# Nanobody substitutions against an EthD domain-containing protein

The target is an EthD domain-containing protein from a Spirochaetota bacterium.

Target sequence: MMKVYTLHKLKKGSTMEDYKKWSPEDQRVNHEHPLVKSFEVYEVIGADKNTLPEIPLGKDAPFDVIEITEVESWEDFVKLCKDDKLEEIEKTWTEKFLDEDSLVVIAVRKI

Starting nanobody, numbered sequentially along the chain: EVKLVESGGGLVQPGGSLRLSCAASGSFTYLKTMGWYRQTPGKQRDLVADILSSGKTNYGDSVKGRFTISRDNTKNTVYLQMNSLKPEDTAVYYCYGQGVMVAEYWGQGTQVTVSS

This is the structural model for those sequences.
Amino acid sequence: MMKVYTLHKLKKGSTMEDYKKWSPEDQRVNHEHPLVKSFEVYEVIGADKNTLPEIPLGKDAPFDVIEITEVESWEDFVKLCKDDKLEEIEKTWTEKFLDEDSLVVIAVRKI
Amino acid sequence: EVKLVESGGGLVQPGGSLRLSCAASGSFTYLKTMGWYRQTPGKQRDLVADILSSGKTNYGDSVKGRFTISRDNTKNTVYLQMNSLKPEDTAVYYCYGQGVMVAEYWGQGTQVTVSS
């Protein structure tokens, strides 16, 4: 059992407001998939690069969105990324919302 | 799902040329990287050449100056022009593609044989 973090900025020209209108369909498709044990999506509201209280939260965060997908294995995550059932939401994500150069994918295991 | 379909392999004499093609098909066919690997029996697949959607290329040392990779992003097709072919170029050539995420795609392979 593992969690896969998908972190990215929004594509130039898109907004968090538009992303939030689309994201429920993305979440529904992922939740219904048998390989997905859980799927959560978070807006990044800031990053703490400083300990000083004067620094506003959020402006310099390296990502806008974090998706957390729980799967049994890395192999299952790769199968999920190839699955035709997700094709339409992945097309929309890639074309409208993903800043491709910002994308980071991290697999984690609980200690 | 992305499917990679190769063409252009065959038998050629030393010093000859071949052109390989690989078309990506499927309802979503964006590939950040496309390219070619080759494999001889008993060895791992070796990079021949790859090309990013930006047009940036990378070549294996043994093929530099003899092979040229190109792609047509509107057709999702990658080409490998192989000139000055040598017997050591004999291998199964696999089309390779990588999506923006972690998914990797492989063709079925096409045989290239260089012999007199």
């Amino acid at each position: 059992m593992m969690k896969v973090y998908t972190l990215h900025k929004l594509k130039k020209g898109s907004t968090m407001e538009d992303y939030k209108k689309w994201s429920p369909e993305d979440q529904r498709v992922n939740h219904e998939h048998p390989l997905v044990k859980s799927f959560e999506v978070y807006e990044v509201i800031g990053a703490d690069k400083n300990t000083l209280p004067e620094i506003p939260l959020g402006k310099d965060a390296p990502f806008d969105v974090i998706e957390i997908t729980e799967v049994e294995s890395w192999e299952d995550f790769v199968k999920l990324c190839k699955d035709d059932k997700l094709e339409e939401i992945e097309k929309t994500w890639t074309e409208k919302f993903l800043d491709e150069d910002s994308l980071v994918v991290i697999a984690v295991r609980k200690i | 799902e992305v499917k990679l379909v190769e063409s252009g392999g065959g038998l050629v004499q030393p010093g000859g040329s071949l052109r390989l093609s690989c078309a990506a098909s499927g309802s979503f066919t964006y590939l950040k990287t496309m390219g070619w690997y080759r494999q001889t029996p008993g060895k791992q697949r070796d990079l021949v050449a790859d090309i990013l959607s930006s047009g940036k290329t990378n070549y294996g040392d043994s093929v530099k100056g003899r092979f040229t990779i190109s792609r047509d992003n509107t057709k999702n097709t990658v080409y490998l022009q192989m000139n000055s072919l040598k017997p050591e170029d004999t291998a199964v050539y696999y089309c390779y593609g990588q999506g923006v995420m972690v998914a990797e795609y492989w063709g079925q392979g096409t045989q290239v044989t260089v012999s007199s």

All structures and changes in binding described here come from computation, not measurement.

## Trial 1: S27T, Y30F, V102A, Y105R

Does the nanobody bind better with these substitutions?

Prediction: No, far worse. In the parent, here the starting design, Ser27 and Tyr30 hydrogen-bond to target Glu87 and Glu100, respectively. Binder Val102 meets target Trp74, Phe77 and Val78, and Tyr105 lies against target Lys82. The variant cannot be placed reliably, but losing the Tyr30 hydroxyl and shrinking Val102 may both hurt.

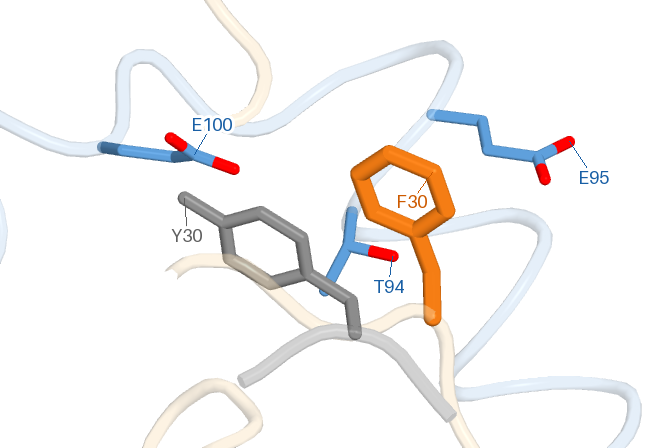
Y30F beside target Thr94, Glu95 and Glu100, with the old side chain gray, the new one orange and target residues blue. Throughout, dashed lines are the polar contacts of just the one model drawn; the discussion ignores those that don't recur across predictions.

## Trial 2: G26E, F28Y, Y30R, V102M

Do these substitutions affect binding?

Prediction: They seem to: binding weakens greatly. The parent's Gly26 has no steady contact, while its Phe28 rests against target Glu87 and Lys91. The new contacts are uncertain, though a glutamate added to CDR1 may be unwelcome near this acidic surface.

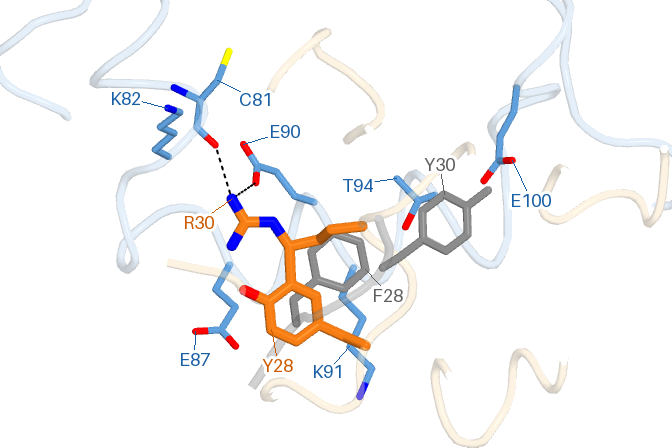
F28Y and Y30R with target Glu87, Lys91 and Glu100.

## Trial 3: F28Y, Y30N, V100T, Y105F

Would ordering this variant give a better binder?

Prediction: No, a much worse one, with no dependable binding geometry. Binder Val100 originally touches target Leu98 and Glu100. Threonine may be too polar beside that leucine, and Asn30 too short to replace the tyrosine's hydrogen bond.

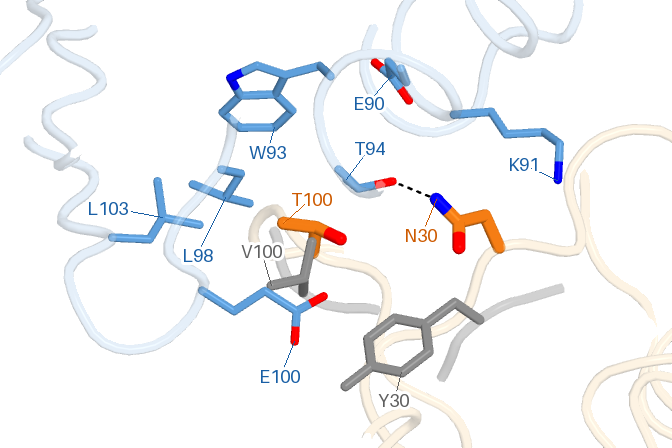
V100T and Y30N with target Thr94, Leu98 and Glu100.

## Trial 4: F28M, Y30N, V100A, E104Y

Is there any binding penalty from these substitutions?

Prediction: Yes, a penalty. CDR1 gives up two contacting rings and binder Val100 shrinks, which probably reduces packing. Binder Glu104 hydrogen-bonds to target Lys82 through its backbone, as tyrosine also could, but the variant's placement is too uncertain to tell.

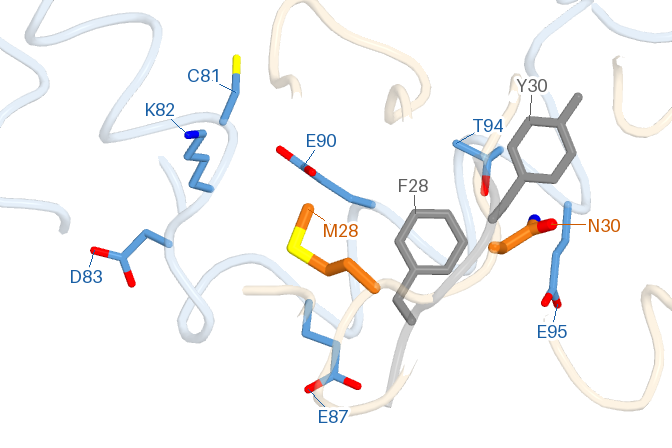
F28M and Y30N with target Glu87, Glu90 and Thr94.

## Trial 5: G26S, F28Y, V102I, A103G

Do these substitutions tighten or loosen the modelled complex?

Prediction: They loosen it greatly, leaving no trustworthy new contacts. Isoleucine may crowd the aromatic patch around binder Val102, while glycine removes the Ala103 methyl beside target Lys82 and may make CDR3 floppier.

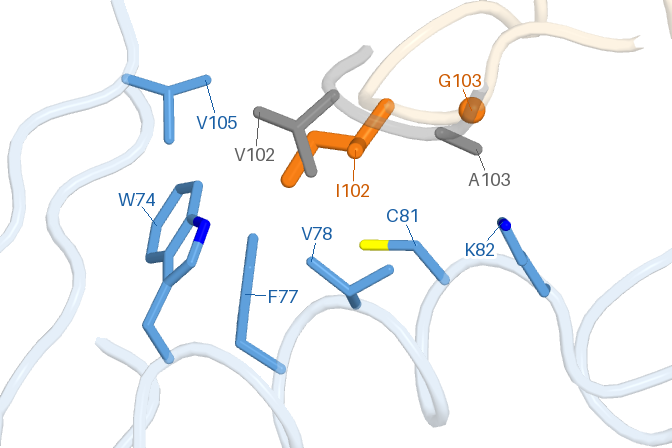
V102I and A103G with target Trp74, Phe77, Val78 and Lys82.

## Trial 6: S27F, K32R, M101L, V102P

How should this variant rank against the parent in binding?

Prediction: Far above it. Binder Phe27 trades serine's hydrogen bond for packing along target Glu87, Glu88 and Lys91, whose methylene groups can support a ring. Arg32 forms a salt bridge with target Glu100, which lysine only grazed. Binder Phe28 leaves target Glu87 and reaches Glu95, while the binder's Glu1 backbone bonds to Glu87.

In CDR3, Leu101 keeps only target Cys81 and Trp93 from methionine's broader set of neighbours. Pro102 stays against target Trp74 and Phe77, exchanges Val78 for Cys81 and may stiffen the loop. No substitution can be credited alone, and all four carry forward into the new parent.

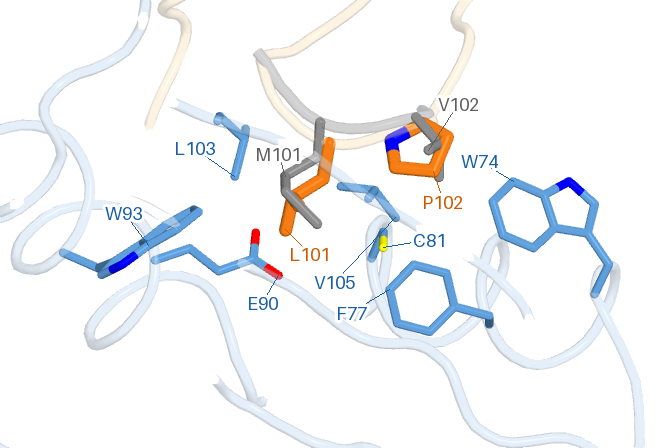
M101L and V102P with target Trp74, Phe77, Cys81 and Trp93.

## Trial 7: F28Y, P102V

Does the nanobody bind better with this pair?

Prediction: No, far worse, and it finds no reliable position. The parent's Phe28 sits among target Glu90, Lys91, Thr94 and Glu95, where an extra hydroxyl may fit poorly. Restoring Val102 also removes proline's restraint on CDR3.

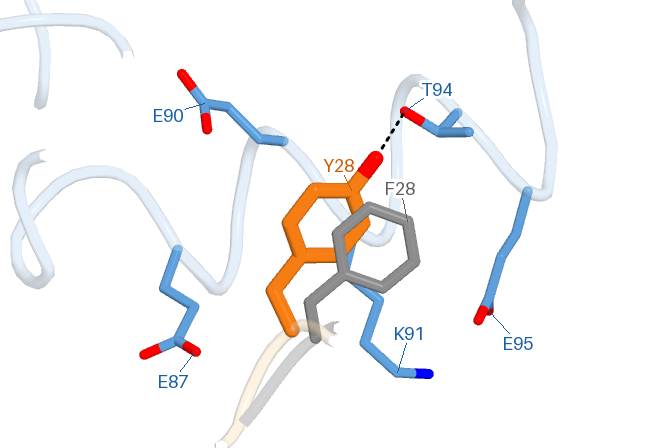
F28Y with target Glu90, Lys91, Thr94 and Glu95.

## Trial 8: Y30G, A103M

Does this pair affect binding?

Prediction: It seems to: binding weakens sharply, and the bound arrangement is unclear. Glycine deletes the side chain that touches target Thr94 and hydrogen-bonds to Glu100. Methionine may be too large where binder Ala103 meets target Cys81 and Lys82.

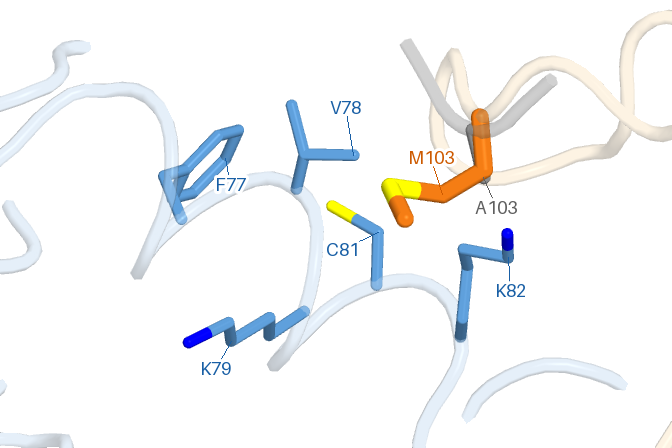
A103M, laid onto the parent's pose, with target Val78, Cys81 and Lys82.

## Trial 9: R32Y, P102L

Would this variant be a better binder to order?

Prediction: No, a far worse one. Neutral tyrosine cannot keep Arg32's salt bridge to target Glu100, and leucine may fit target Trp74 and Phe77 less well than compact proline. With no credible placement, both explanations are tentative.

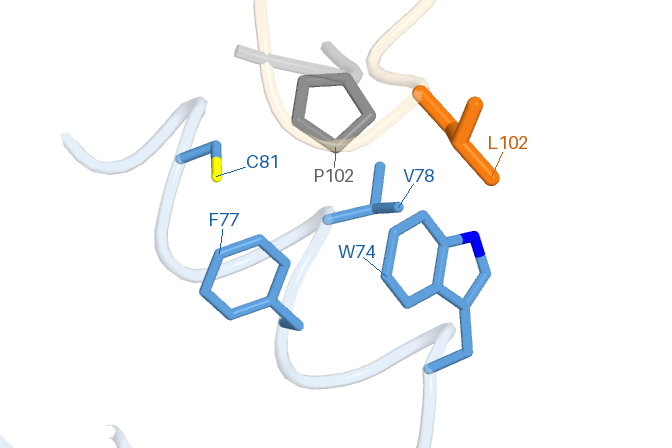
P102L, laid onto the parent's pose, with target Trp74, Phe77 and Cys81.

## Trial 10: Q98R, G99K

Do these substitutions carry a binding penalty?

Prediction: None; they bring a large bonus. Neither original residue contacts the target steadily, but Lys99 now lies against target Glu90 and forms a salt bridge. Binder Arg32 adds a bridge to target Asp101 while losing its packing against Glu100, and binder Val100 gains target Trp93 and Leu103.

Arg98 has no lasting contact, though it may help through charge or loop shape, so the credit cannot be divided. Both substitutions join the parent.

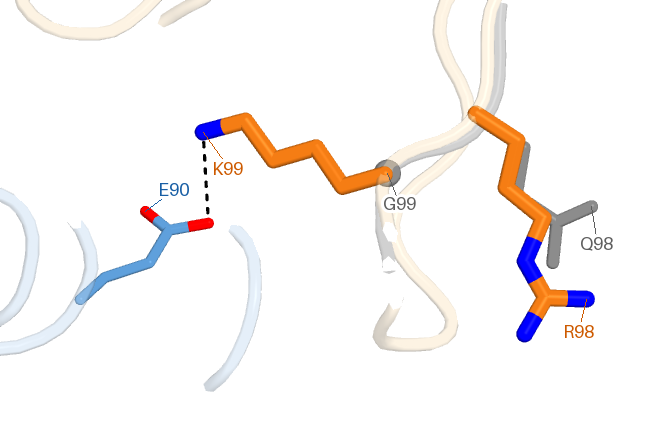
G99K and Q98R with target Glu90.

## Trial 11: F27S, K99T

In the model, does this pair tighten or loosen the complex?

Prediction: It loosens it greatly. Ser27 only skims target Asp84 and Glu87, giving up the ring's packing, and Thr99 loses the bridge to target Glu90. Binder Phe28 also slips off target Thr94 and Glu95, suggesting that the disturbance spreads.

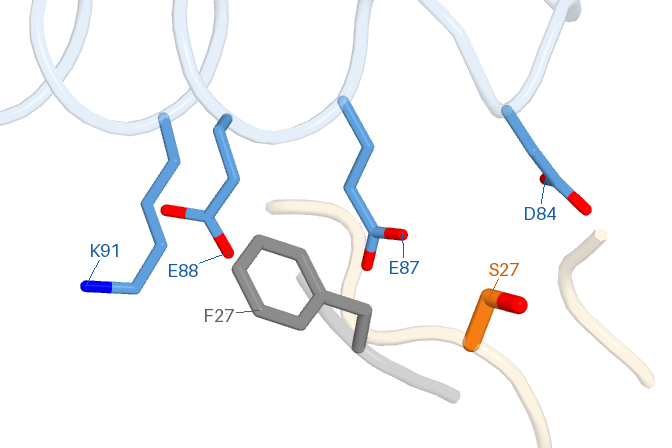
F27S with target Asp84, Glu87, Glu88 and Lys91.

## Trial 12: F27Y, V100I, L101N, P102I

Where does this variant rank against the parent?

Prediction: Far below it. Binder Tyr27 and Ile102 keep their predecessors' partners, but Ile100 loses target Trp93. Asn101 replaces leucine's packing with hydrogen bonds to target Glu90 and the Cys81 backbone. These may not repay the cost of stripping water from an amide in a hydrophobic site.

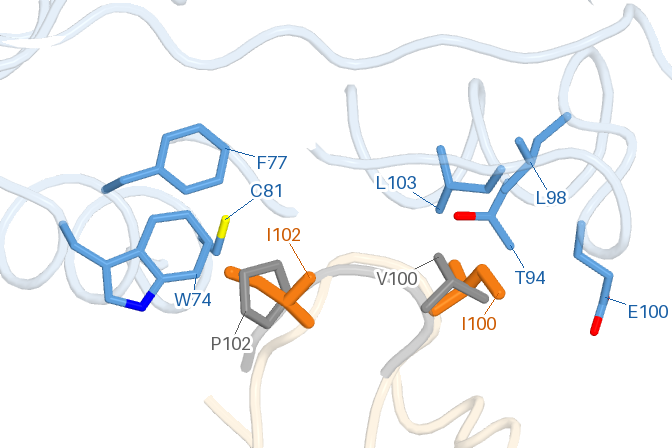
V100I and P102I with target Trp74, Phe77, Leu98 and Leu103.

## Trial 13: F27S, F28Y, R32Y, P102V

Does this variant bind the target better?

Prediction: No, far worse. Ser27 hardly reaches target Glu87, and Tyr28 shifts toward that residue, away from Glu90, Thr94 and Glu95. Tyr32 touches target Glu100 and hydrogen-bonds to Asp101, but both salt bridges vanish. Binder Val102 retains proline's partners, so CDR1 looks the likelier cause, although binder Val100 also loses target Trp93.

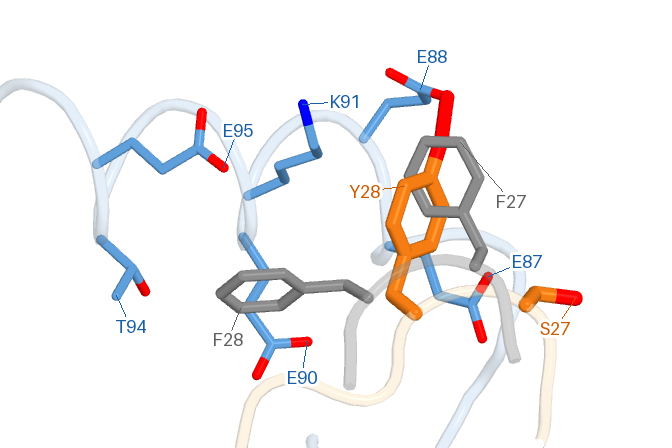
F28Y and F27S with target Glu87, Lys91, Thr94 and Glu95.

## Trial 14: F27S, F28Y, K56S, K99T

Does this combination change binding?

Prediction: Apparently so: binding weakens greatly. Ser27 gives up the ring's packing, and Thr99 loses target Glu90. Tyr28 gains a backbone hydrogen bond to target Glu87 but keeps only Lys91 of its former partners. Binder position 56 has no steady contact before or after, so its role is unexplained.

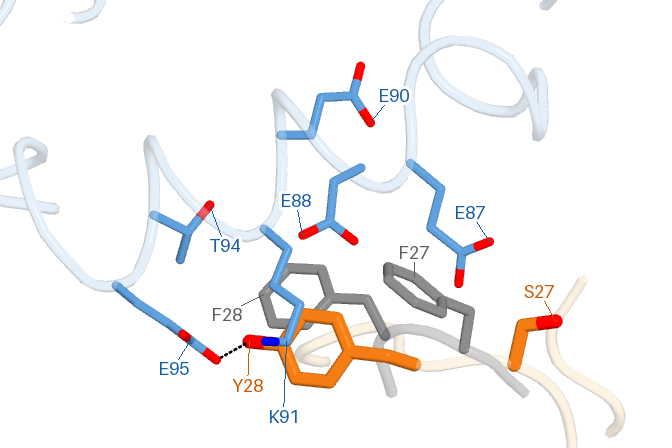
F28Y and F27S with target Glu87, Glu88, Glu90 and Lys91.

## Trial 15: F28Y, R32G

Would ordering this pair improve on the parent?

Prediction: No, it gives a much worse binder. Gly32 loses the bridges to target Glu100 and Asp101. Tyr28 again shifts toward target Glu87, while binder Phe27 leaves Glu87 and Glu88. New contacts from binder Tyr30 to target Glu95, and from binder Leu31 to target Lys91 and Thr94, apparently fail to compensate.

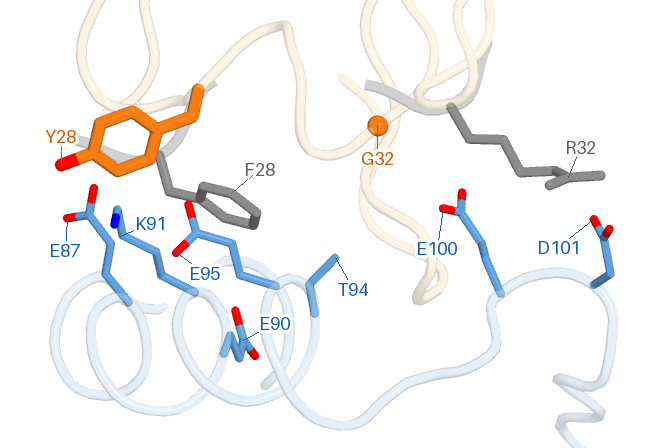
F28Y and R32G with target Glu87, Lys91, Glu100 and Asp101.

## Trial 16: F27L, R32V, S53F, L101F

Is there a binding cost to this combination?

Prediction: Yes, a heavy one, and the new contacts cannot be assigned. The binder loses Phe27's ring and Arg32's charge. Phenylalanine may also crowd target Cys81 and Trp93 at binder position 101, or target Glu100, which binder Ser53 only brushes.

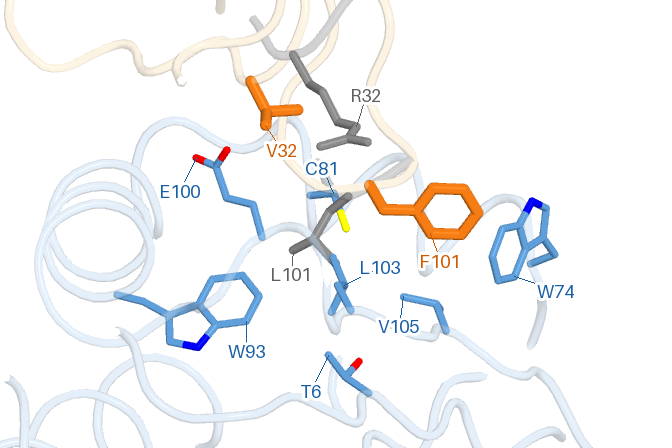
L101F and R32V with target Cys81, Trp93 and Glu100.

## Trial 17: F27K, E104Y

Is the modelled complex tighter or looser with this pair?

Prediction: Looser. Despite its complementary charge, Lys27 makes only glancing contact with target Glu87, and binder Phe28 moves from target Glu95 toward Glu87. Tyr104 preserves the backbone hydrogen bond to target Lys82, making the lost ring the likelier cause.

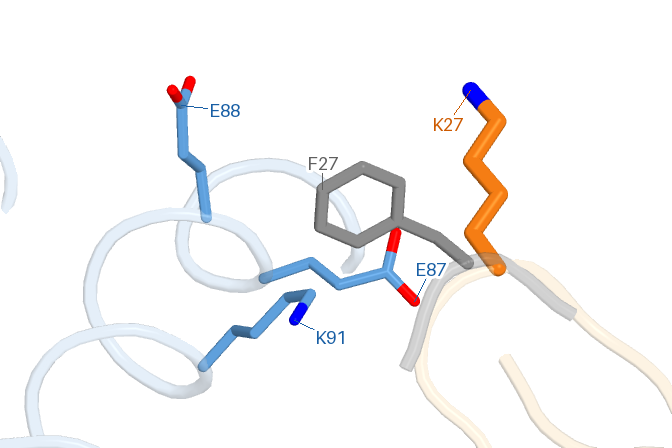
F27K with target Glu87, Glu88 and Lys91.

## Trial 18: F27R, K99H

How does this variant rank beside the parent?

Prediction: Far below it. Arg27 forms salt bridges with target Asp84 and Glu90 but abandons Glu88 and Lys91. His99, shorter than lysine and mostly neutral, scarcely reaches target Glu90. Binder Phe28 loses target Thr94 and Glu95, and binder Val100 loses target Glu100. These losses seem to outweigh the new bridges.

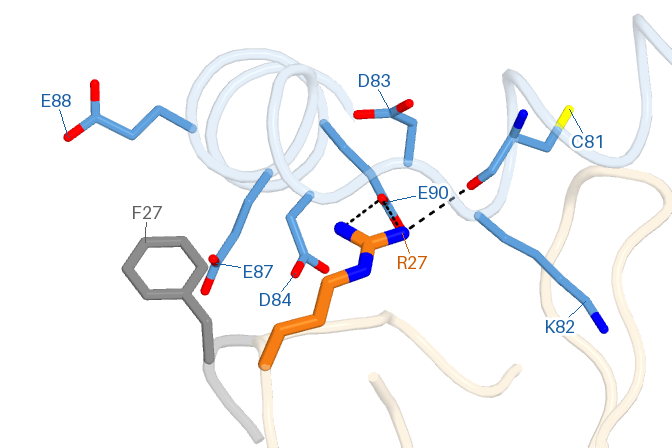
F27R with target Asp84, Glu87 and Glu90.

## What the target wants from a binder

The best design comes from trial 10 and combines S27F, K32R, Q98R, G99K, M101L and V102P. It is predicted to bind far better than the start, with a confidently modelled interface.

Final sequence: EVKLVESGGGLVQPGGSLRLSCAASGFFTYLRTMGWYRQTPGKQRDLVADILSSGKTNYGDSVKGRFTISRDNTKNTVYLQMNSLKPEDTAVYYCYGRKVLPAEYWGQGTQVTVSS

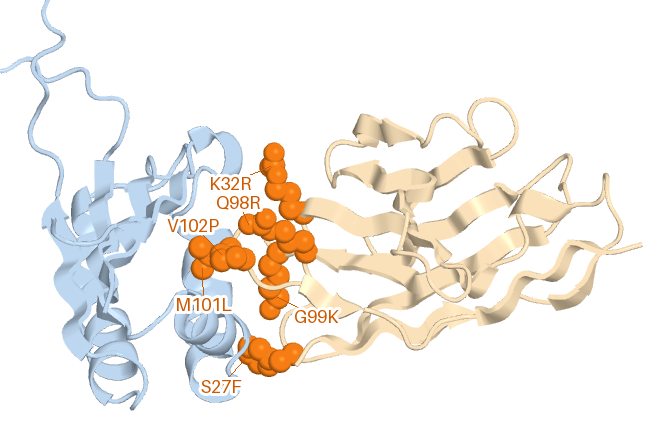
The final complex, with the target pale blue, the binder pale orange and side chains that differ from the start as orange spheres.

In CDR1, the predictions favor aromatic rings along the target's charged helical surface: Phe27 and Phe28 for packing, and Tyr30 to add a hydrogen bond to target Glu100. They also favor long, positive side chains at particular sites, with Arg32 facing target Glu100 and Asp101, and Lys99 facing target Glu90.

In CDR3, they favor modest nonpolar side chains. Binder Val100, Leu101 and Pro102 cover the hydrophobic patch around target Trp74, Phe77, Cys81 and Trp93, while binder Ala103, Tyr105 and the Glu104 backbone hold target Lys82.

They disfavor variants with tyrosine at binder position 28, small or charged residues at 27, no positive charge at 32 or 99, a polar residue at 101, or extra bulk at 102 and 103. Because every substitution comes with others, these preferences remain inferences.